Mutating a Minibinder Against a DUF4325 Domain-Containing Protein

The surface our binder covers is a patch of exposed aromatic rings, bordered by arginines and formed by loops and the adjoining helix ends. It belongs to a DUF4325 domain-containing protein from the candidate phyla of bacteria.

Target sequence: MENTVKIKKRYLFFRKEAKKILRDIFKIKNEQKNLKNIYLDFLQVAFISRSFSDELLNTINYLESQGVLVDIINLKPNLKKLINRVEKIKEKIQKETGLGVVDK

Starting binder, a 74-residue minibinder: HITPAERLENKAVLADVHELISEFPGLTRKEKRALRRIRRKLRIIEHLSPSSKRFARLMDQVRKGLERVLESQQ

The two are predicted to dock like this:
């Protein structure tokens, strides 16, 4: 599958690891002018932290604001539940603080 | 030296790892010992700069320990 970033680490704990994924995506984007879709392949990933998940969601939102659709594939169901939980917590915090979503 | 932001992230990540290892079911004696060693390393890691070689080495040991427990539970 073209435009696929295979995540090679089994354990993703820190925000800097999500930021590296963003840098890897930008390298592909710079090489492919019409990049509209990226797949992140989590087949090898056994664990992710809430910190990594939060930054990954920030990364995905930023890329989508730039016209690049990011799909996560081969994510274990328990990790998908964790990412969904993080997303709901982020939405709740934004709602409770009265601050709008920081778009971009 | 570790910044306040790095310290906060370290604590959050380590809490997540503690939570993840607490959810392993039906632990054998060997698995309990492996998780105890992981917990001790996490306590040390909490106070280390994320950019240090000791942090990286201990985190690698934690990752390998987790892999052994996951394989044992297959």
């Amino acid at each position: 599958m073209e435009n696929t970033v295979k995540i090679k680490k089994r354990y993703l704990f820190f925000r800097k690891e999500a930021k590296k994924i963003l840098r890897d995506i930008f390298k592909i984007k710079n090489e492919q002018k019409n990049l509209k879709n990226i797949y992140l392949d989590f087949l090898q990933v056994a664990f992710i932290s809430r910190s990594f998940s939060d930054e990954l969601l920030n990364t995905i939102n930023y890329l989508e604001s730039q016209g690049v659709l990011v799909d996560i594939i081969n994510l274990k169901p328990n990790l998908k539940k964790l990412i969904n939980r993080v997303e709901k917590i982020k939405e709740k915090i934004q709602k409770e603080t009265g601050l709008g979503v920081v778009d971009k | 030296h570790i910044t306040p932001a790095e310290r906060l992230e370290n604590k959050a990540v380590l809490a997540d790892v503690h939570e993840l290892i607490s959810e392993f079911p039906g632990l054998t004696r060997k698995e309990k010992r492996a998780l105890r060693r992981i917990r001790r390393k996490l306590r040390i890691i909490e106070h280390l700069s994320p950019s240090s070689k000791r942090f990286a080495r201990l985190m690698d040991q934690v990752r390998k320990g987790l892999e052994r427990v996951l394989e044992s539970q297959q």

The binder's first and third helices lie across the target's Tyr11, Phe13, Phe14 and Phe47, with acidic side chains reaching toward the target's Arg10, Arg15 and Arg50. Every structure and binding outcome here comes from prediction, and none from experiment. Each variant is made from the best design so far, which we call the baseline, and compared with it. Mutations are always in the binder.

1. Q: On the binder's first helix, Val13 rests against the target's Phe13 and Phe14, and Leu20 against its Phe47. Would you classify V13S/L20K as affinity-enhancing, affinity-reducing or neutral? A: Affinity-reducing, by prediction, so the baseline stays. The variant cannot be placed on the target with confidence. A small hydroxyl group and a charged chain are probably poor cover for aromatic rings, though we cannot divide the blame between them.

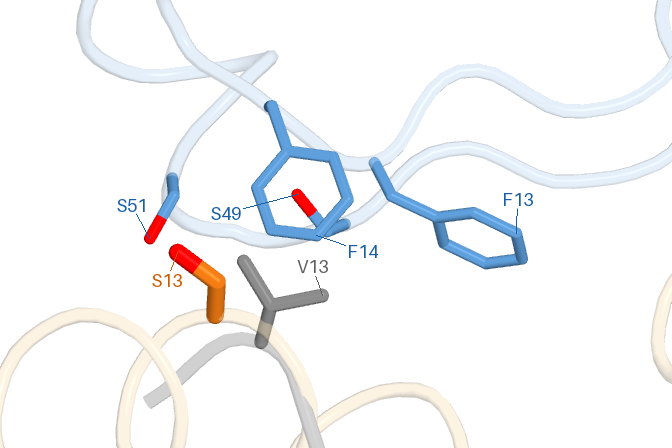
V13S, with the variant laid onto the earlier design's pose, near the target's Phe13 and Phe14; in close-ups the old side chain is gray, the new one orange and the target's residues blue. Throughout, dashed lines are the polar contacts of just the one model drawn; only those that persist from model to model count as bonds in the text.

2. Q: Ala12, also on the first helix, just grazes the target's Ser51. Should we worry that A12S might wreck binding? A: No, it is predicted to enhance binding greatly, and this becomes the baseline. Ser12 brushes the target's Arg50 and Ser51, and the binder's Glu9 now touches Ser51, while its Glu19 loses a salt bridge to Arg50. A small polar group may suit this polar spot, but the contacts do not explain so large a gain.

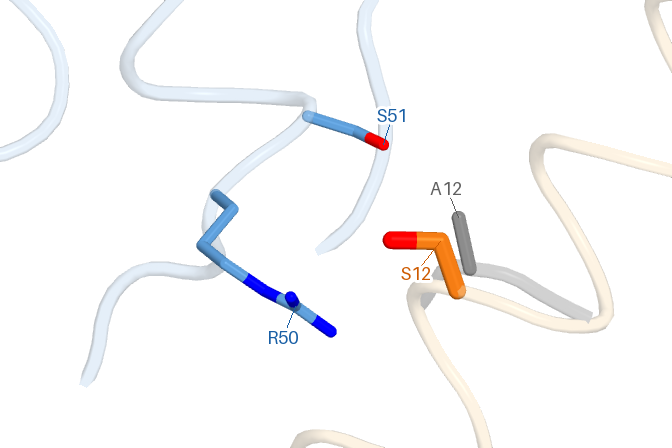
A12S beside the target's Arg50 and Ser51.

3. Q: The binder's Asp16, on the first helix, lies against the target's Arg50, forming a salt bridge with it and a hydrogen bond to its backbone. Could D16N boost binding? A: No, predicted binding falls sharply, and we keep Asp16. No reliable binding pose emerges. Asparagine has nearly the shape of aspartate but no charge, which suggests that pairing with the positive arginine matters a great deal.

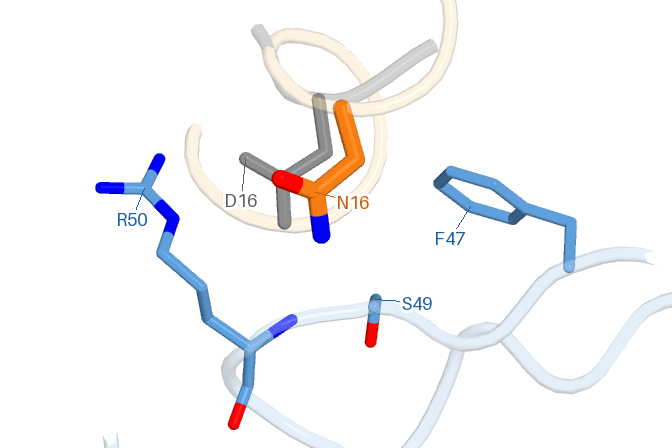
D16N, laid onto the earlier design's pose, near the target's Phe47, Ser49 and Arg50.

4. Q: Glu9, early in the binder's first helix, contacts the target's Phe14, Arg15 and Ser51 and hydrogen-bonds to the backbone of Arg15. Is E9F better, worse or the same for binding? A: Far worse in the prediction, so Glu9 stays. The variant finds no convincing position on the target. A phenyl ring cannot accept that hydrogen bond, and it may be too bulky for the space.

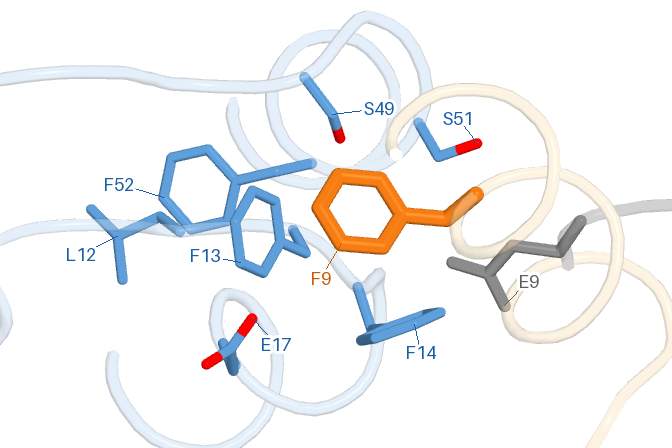
E9F, laid onto the earlier design's pose, among target residues including Phe13, Phe14, Glu17 and Ser51.

5. Q: On the binder's third helix, Glu67 leans on the target's Arg10 and forms a salt bridge with it. Does E67D render the binder less effective? A: No, it is modelled as much more effective, and we carry it forward. Asp67 keeps the salt bridge and also nestles against the target's Tyr11, with hydrogen bonds that include a backbone one. The binder's Arg63 also no longer sits near the like-charged Lys9 of the target. Being one carbon shorter probably lets this side chain fit the Tyr11 loop more closely.

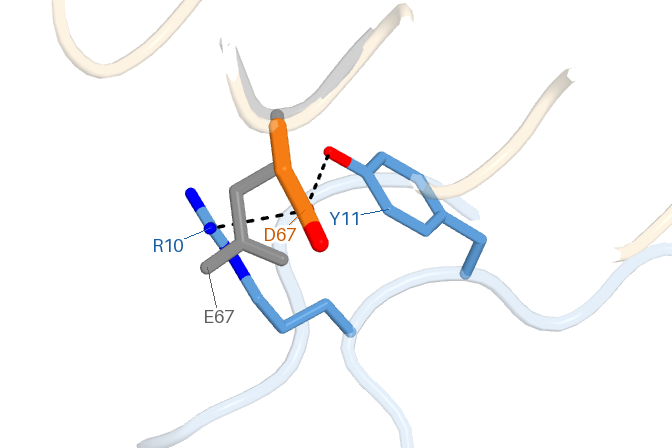
E67D with the target's Arg10 and Tyr11.

6. Q: Pro25 sits in a binder loop and has no lasting contact with the target. Is P25K something we would regret ordering? A: Not really; predicted binding is about unchanged, and the baseline stands. Lys25 does not engage the target either, so its added charge presumably has no partner to find.

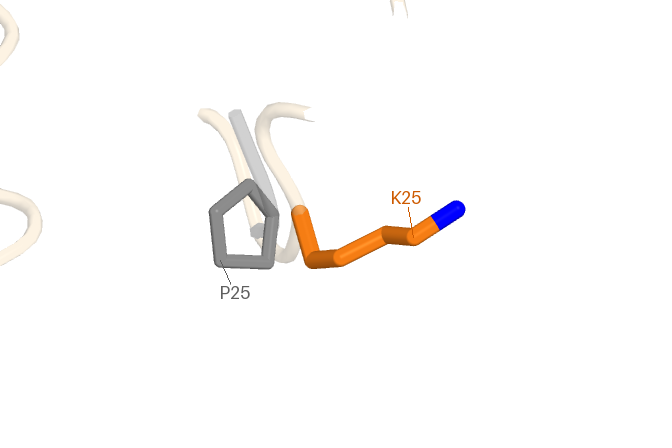
P25K, with no target residue close enough to be drawn.

7. Q: Ser52, in another binder loop, also lies off the interface. How would you classify the effect of S52T on affinity? A: As neutral, according to the prediction, so we leave it behind. Threonine keeps the hydroxyl and adds a methyl group, and neither makes steady contact with the target.

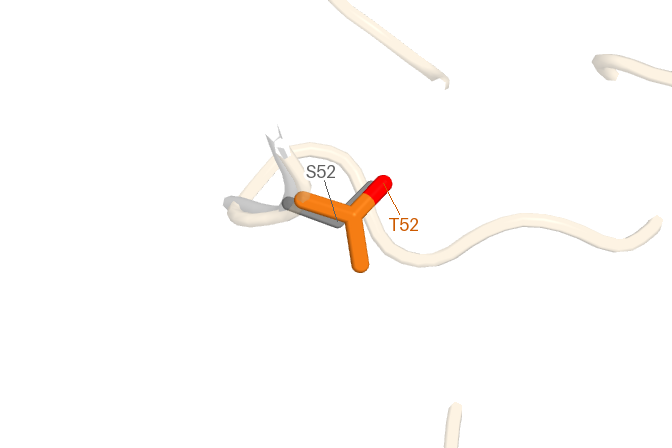
S52T, with no target residue near enough to show.

8. Q: The binder's Leu20 lies on the target's Phe47, while Glu31, on the second helix, has no steady partner on the target. Should we fear for binding with L20W/E31D? A: No, binding is expected to improve, and both mutations join the baseline. Trp20 spans the target's Tyr11 and Phe47, and the binder's Val17 now reaches Phe47 too; Asp31 stays out of contact. A broad ring covering two aromatics is a plausible explanation, where the earlier variant with lysine here fared worse. Still, neither mutation is tested alone, so the credit belongs to the pair.

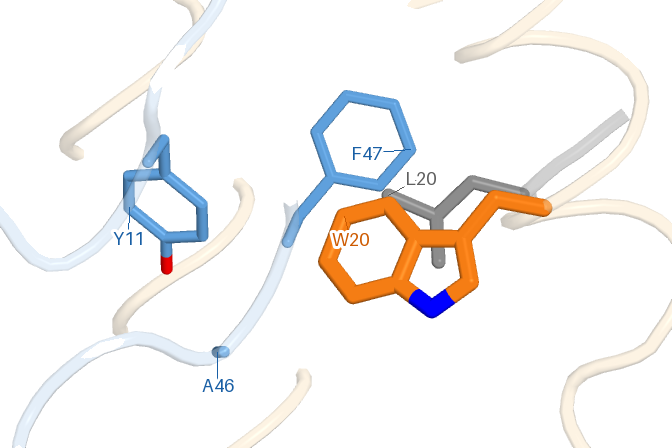
L20W with the target's Tyr11, Ala46 and Phe47.

9. Q: The binder's Glu9 hydrogen-bonds to the backbone of the target's Arg15, and its Asp16 pairs with the target's Arg50. Could turning both acids into amides, E9Q/D16N, strengthen binding? A: No, computed binding drops steeply, and the baseline holds. The model offers no trustworthy pose. D16N alone has the same effect on an earlier baseline, so it could account for this result, and we learn little about Gln9.

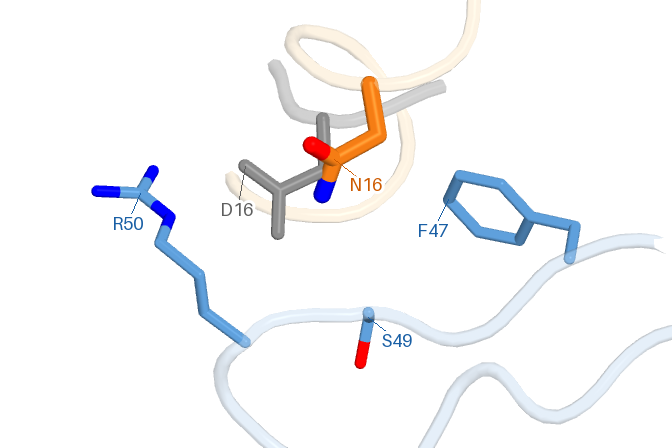
D16N, laid onto the earlier design's pose, with the target's Phe47, Ser49 and Arg50.

10. Q: Val17, on the binder's first helix, touches the target's Phe13 and Phe47. Is V17F better, worse or the same as the baseline? A: Worse, the prediction says, and we retain valine. Phe17 loses Phe13 and only skims Phe47. The binder's Asp16 gains contact with Phe47, and its Leu66 a backbone hydrogen bond to the target's Tyr11, but these apparently fail to compensate. The ring is probably too large to settle where valine fits.

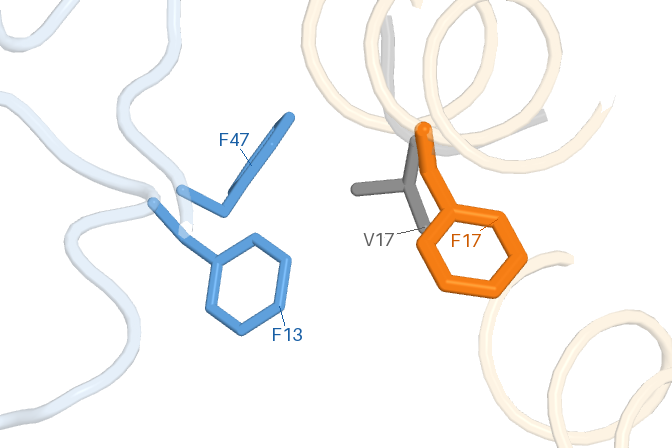
V17F near the target's Phe13 and Phe47.

11. Q: His47, on the binder's second helix, makes no consistent contact with the target. Does H47N make the binder less effective? A: No, it is predicted to be about equally effective, and it is not adopted. Asn47 likewise stays clear, so the target probably has little way to sense the exchange.

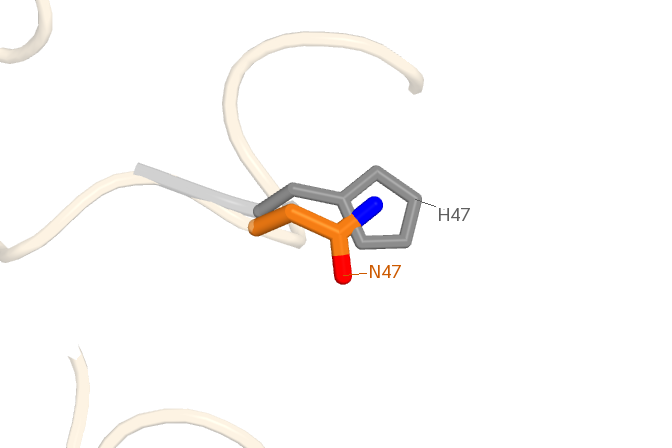
H47N, with no target residue within drawing distance.

12. Q: The binder's loop residue Ser52 remains out of contact now that the baseline carries L20W/E31D. Would we regret ordering S52T in this setting? A: Not really; modelled binding again stays level, and serine remains. Thr52 still finds nothing on the target to hold.

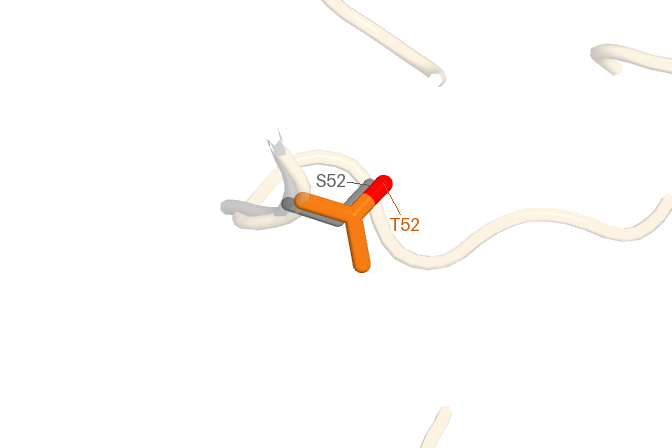
S52T, with no target residue close enough to appear.

13. Q: His18 lies on the binder's first helix, next to Val17, but has no steady target contact. Is H18N affinity-enhancing, affinity-reducing or neutral? A: Neutral in the prediction, leaving the baseline as it is. Asn18 is equally uninvolved. Successive residues point about a hundred degrees apart around a helix, so even the neighbour of a contact residue can miss the target.

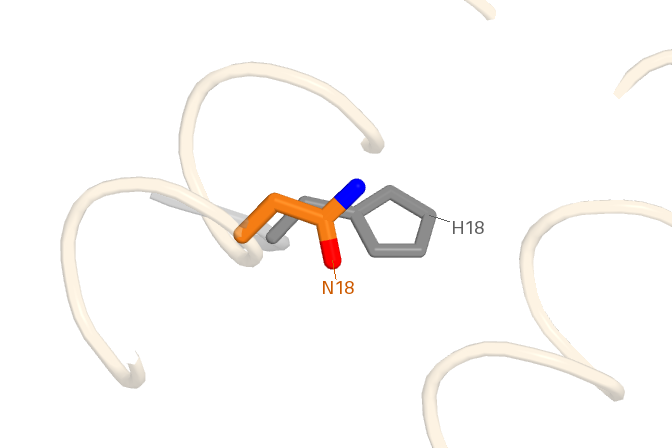
H18N, with no target residue near enough to draw.

14. Q: The binder's Asp16 holds the target's Arg50 by both a salt bridge and a hydrogen bond to the backbone. Should we worry about D16Y? A: Yes, binding is predicted to worsen, so aspartate stays. Tyr16 spreads over the target's Phe47, Ser49, Arg50 and Leu82 but makes neither polar link. The extra packing may explain why a pose survives here and not with asparagine, yet it seems a poor substitute for the charge.

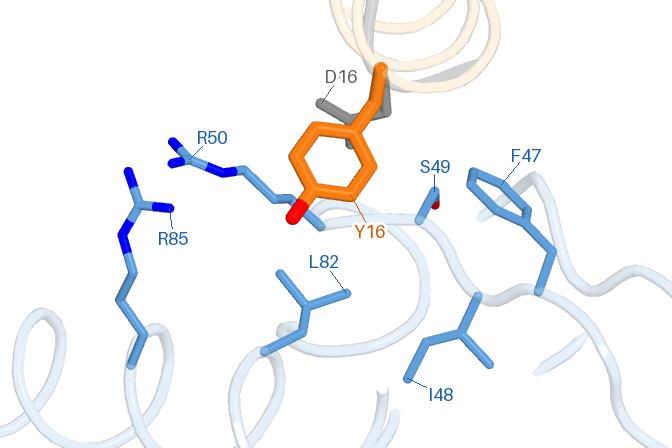
D16Y among target residues including Phe47, Ser49, Arg50 and Leu82.

15. Q: Pro25, in its binder loop, is still away from the interface. Could P25K boost binding on the present baseline? A: No, predicted binding stays about level, and we keep proline. As before, the lysine forms no lasting contact with the target.

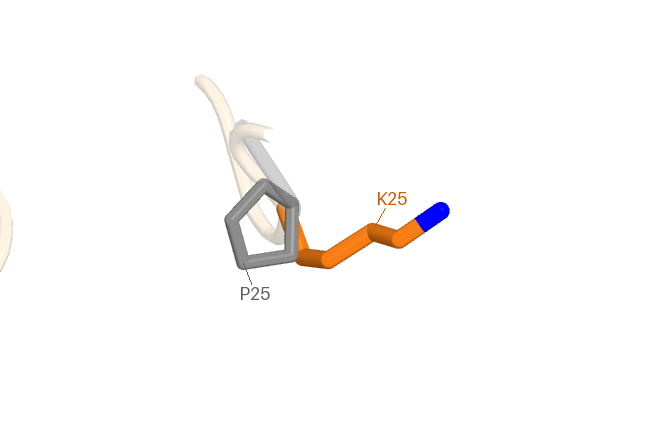
P25K, with no target residue close enough to show.

16. Q: The binder's Asp67 forms a salt bridge with the target's Arg10 and both touches and hydrogen-bonds to its Tyr11. Is D67H better, worse or the same? A: About the same by computation, so Asp67 remains. His67 hydrogen-bonds to Arg10 and preserves the backbone hydrogen bond to Tyr11, while giving up the salt bridge and the other Tyr11 contacts. Negative charge therefore seems optional here. The backbone bond, missing in the glutamate design that Asp67 displaced, may matter more.

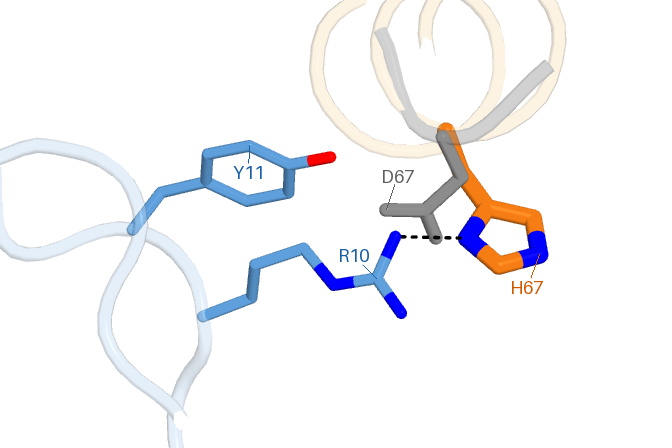
D67H with the target's Arg10 and Tyr11.

17. Q: Neither His47 on the binder's second helix nor Ser52 in the following loop engages the target. Does the combination H47N/S52T render the binder less effective? A: No, it is expected to bind about as well, and the baseline is unchanged. Both new residues stay off the interface. A salt bridge appears between the binder's Glu71 and the target's Arg10, without evident benefit, perhaps because water competes for exposed charges.

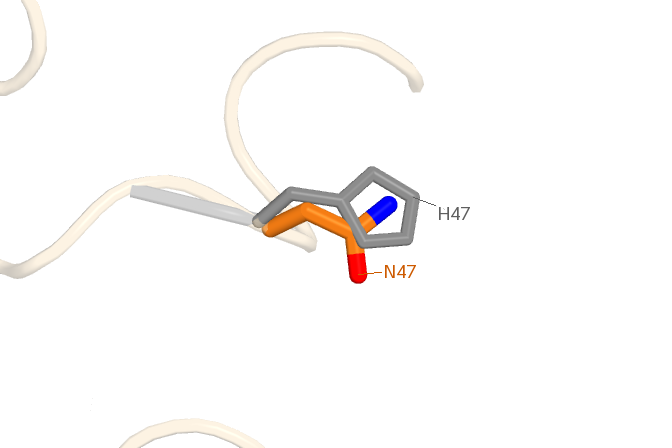
H47N, with no target residue near enough to appear.

18. Q: The binder's Glu9 sits against the target's Phe14, Arg15 and Ser51, hydrogen-bonded to the Arg15 backbone. Is E9Q by itself an order we would regret? A: Not really; predicted affinity is about the same, and we keep Glu9. Gln9 preserves all those contacts. Set beside the phenylalanine result, this suggests that the position needs shape and a hydrogen-bond acceptor more than charge. It also points to D16N as the source of the loss in E9Q/D16N.

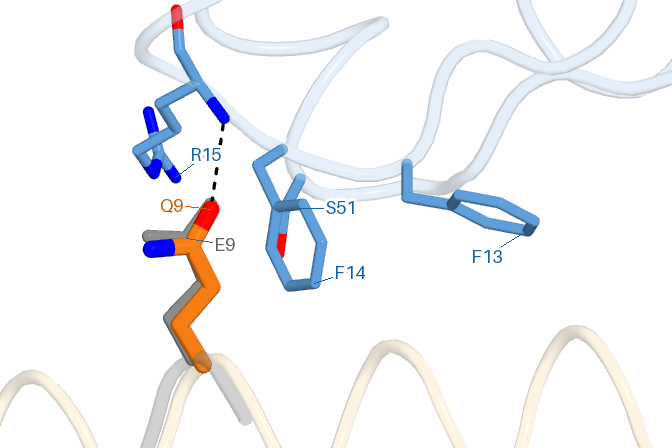
E9Q with the target's Phe13, Phe14, Arg15 and Ser51.

The best design overall carries A12S/L20W/E31D/E67D. It is predicted to bind far better than the starting design, with a confidently modelled interface.

Final binder sequence: HITPAERLENKSVLADVHEWISEFPGLTRKDKRALRRIRRKLRIIEHLSPSSKRFARLMDQVRKGLDRVLESQQ

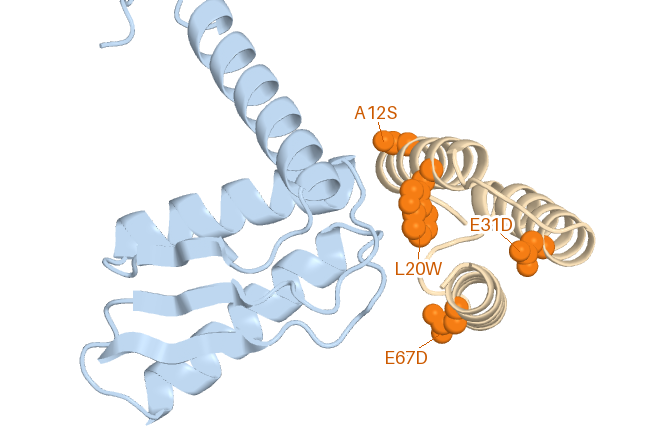
The whole final complex, with the target in pale blue, the binder in pale orange and the side chains that differ from the start as orange spheres.

What, then, does this target want from a binder? The predictions favor a hydrophobic face over its aromatic rings. The binder's Val13, Phe55 and Met59 cover the Phe13 and Phe14 region, compact Val17 fits against Phe13 and Phe47, and broad Trp20, introduced together with Asp31, spans Tyr11 and Phe47. The binder's Arg63, Leu66 and Leu70 also rest on Tyr11, although they, like Phe55 and Met59, are never varied.

Around that face, the predictions favor well-placed polar groups: aspartate at binder position 16 for the target's Arg50, glutamate or glutamine at 9 for the Arg15 backbone, and aspartate or histidine at 67 for Arg10 and Tyr11. Serine is preferred to alanine at 12, for reasons that remain unclear. They argue against removing the charge at 16, placing phenylalanine at 9 or 17, and making 13 and 20 polar together. The substitutions tried at binder positions 18, 25, 47 and 52, away from the interface, leave predicted binding essentially where it is.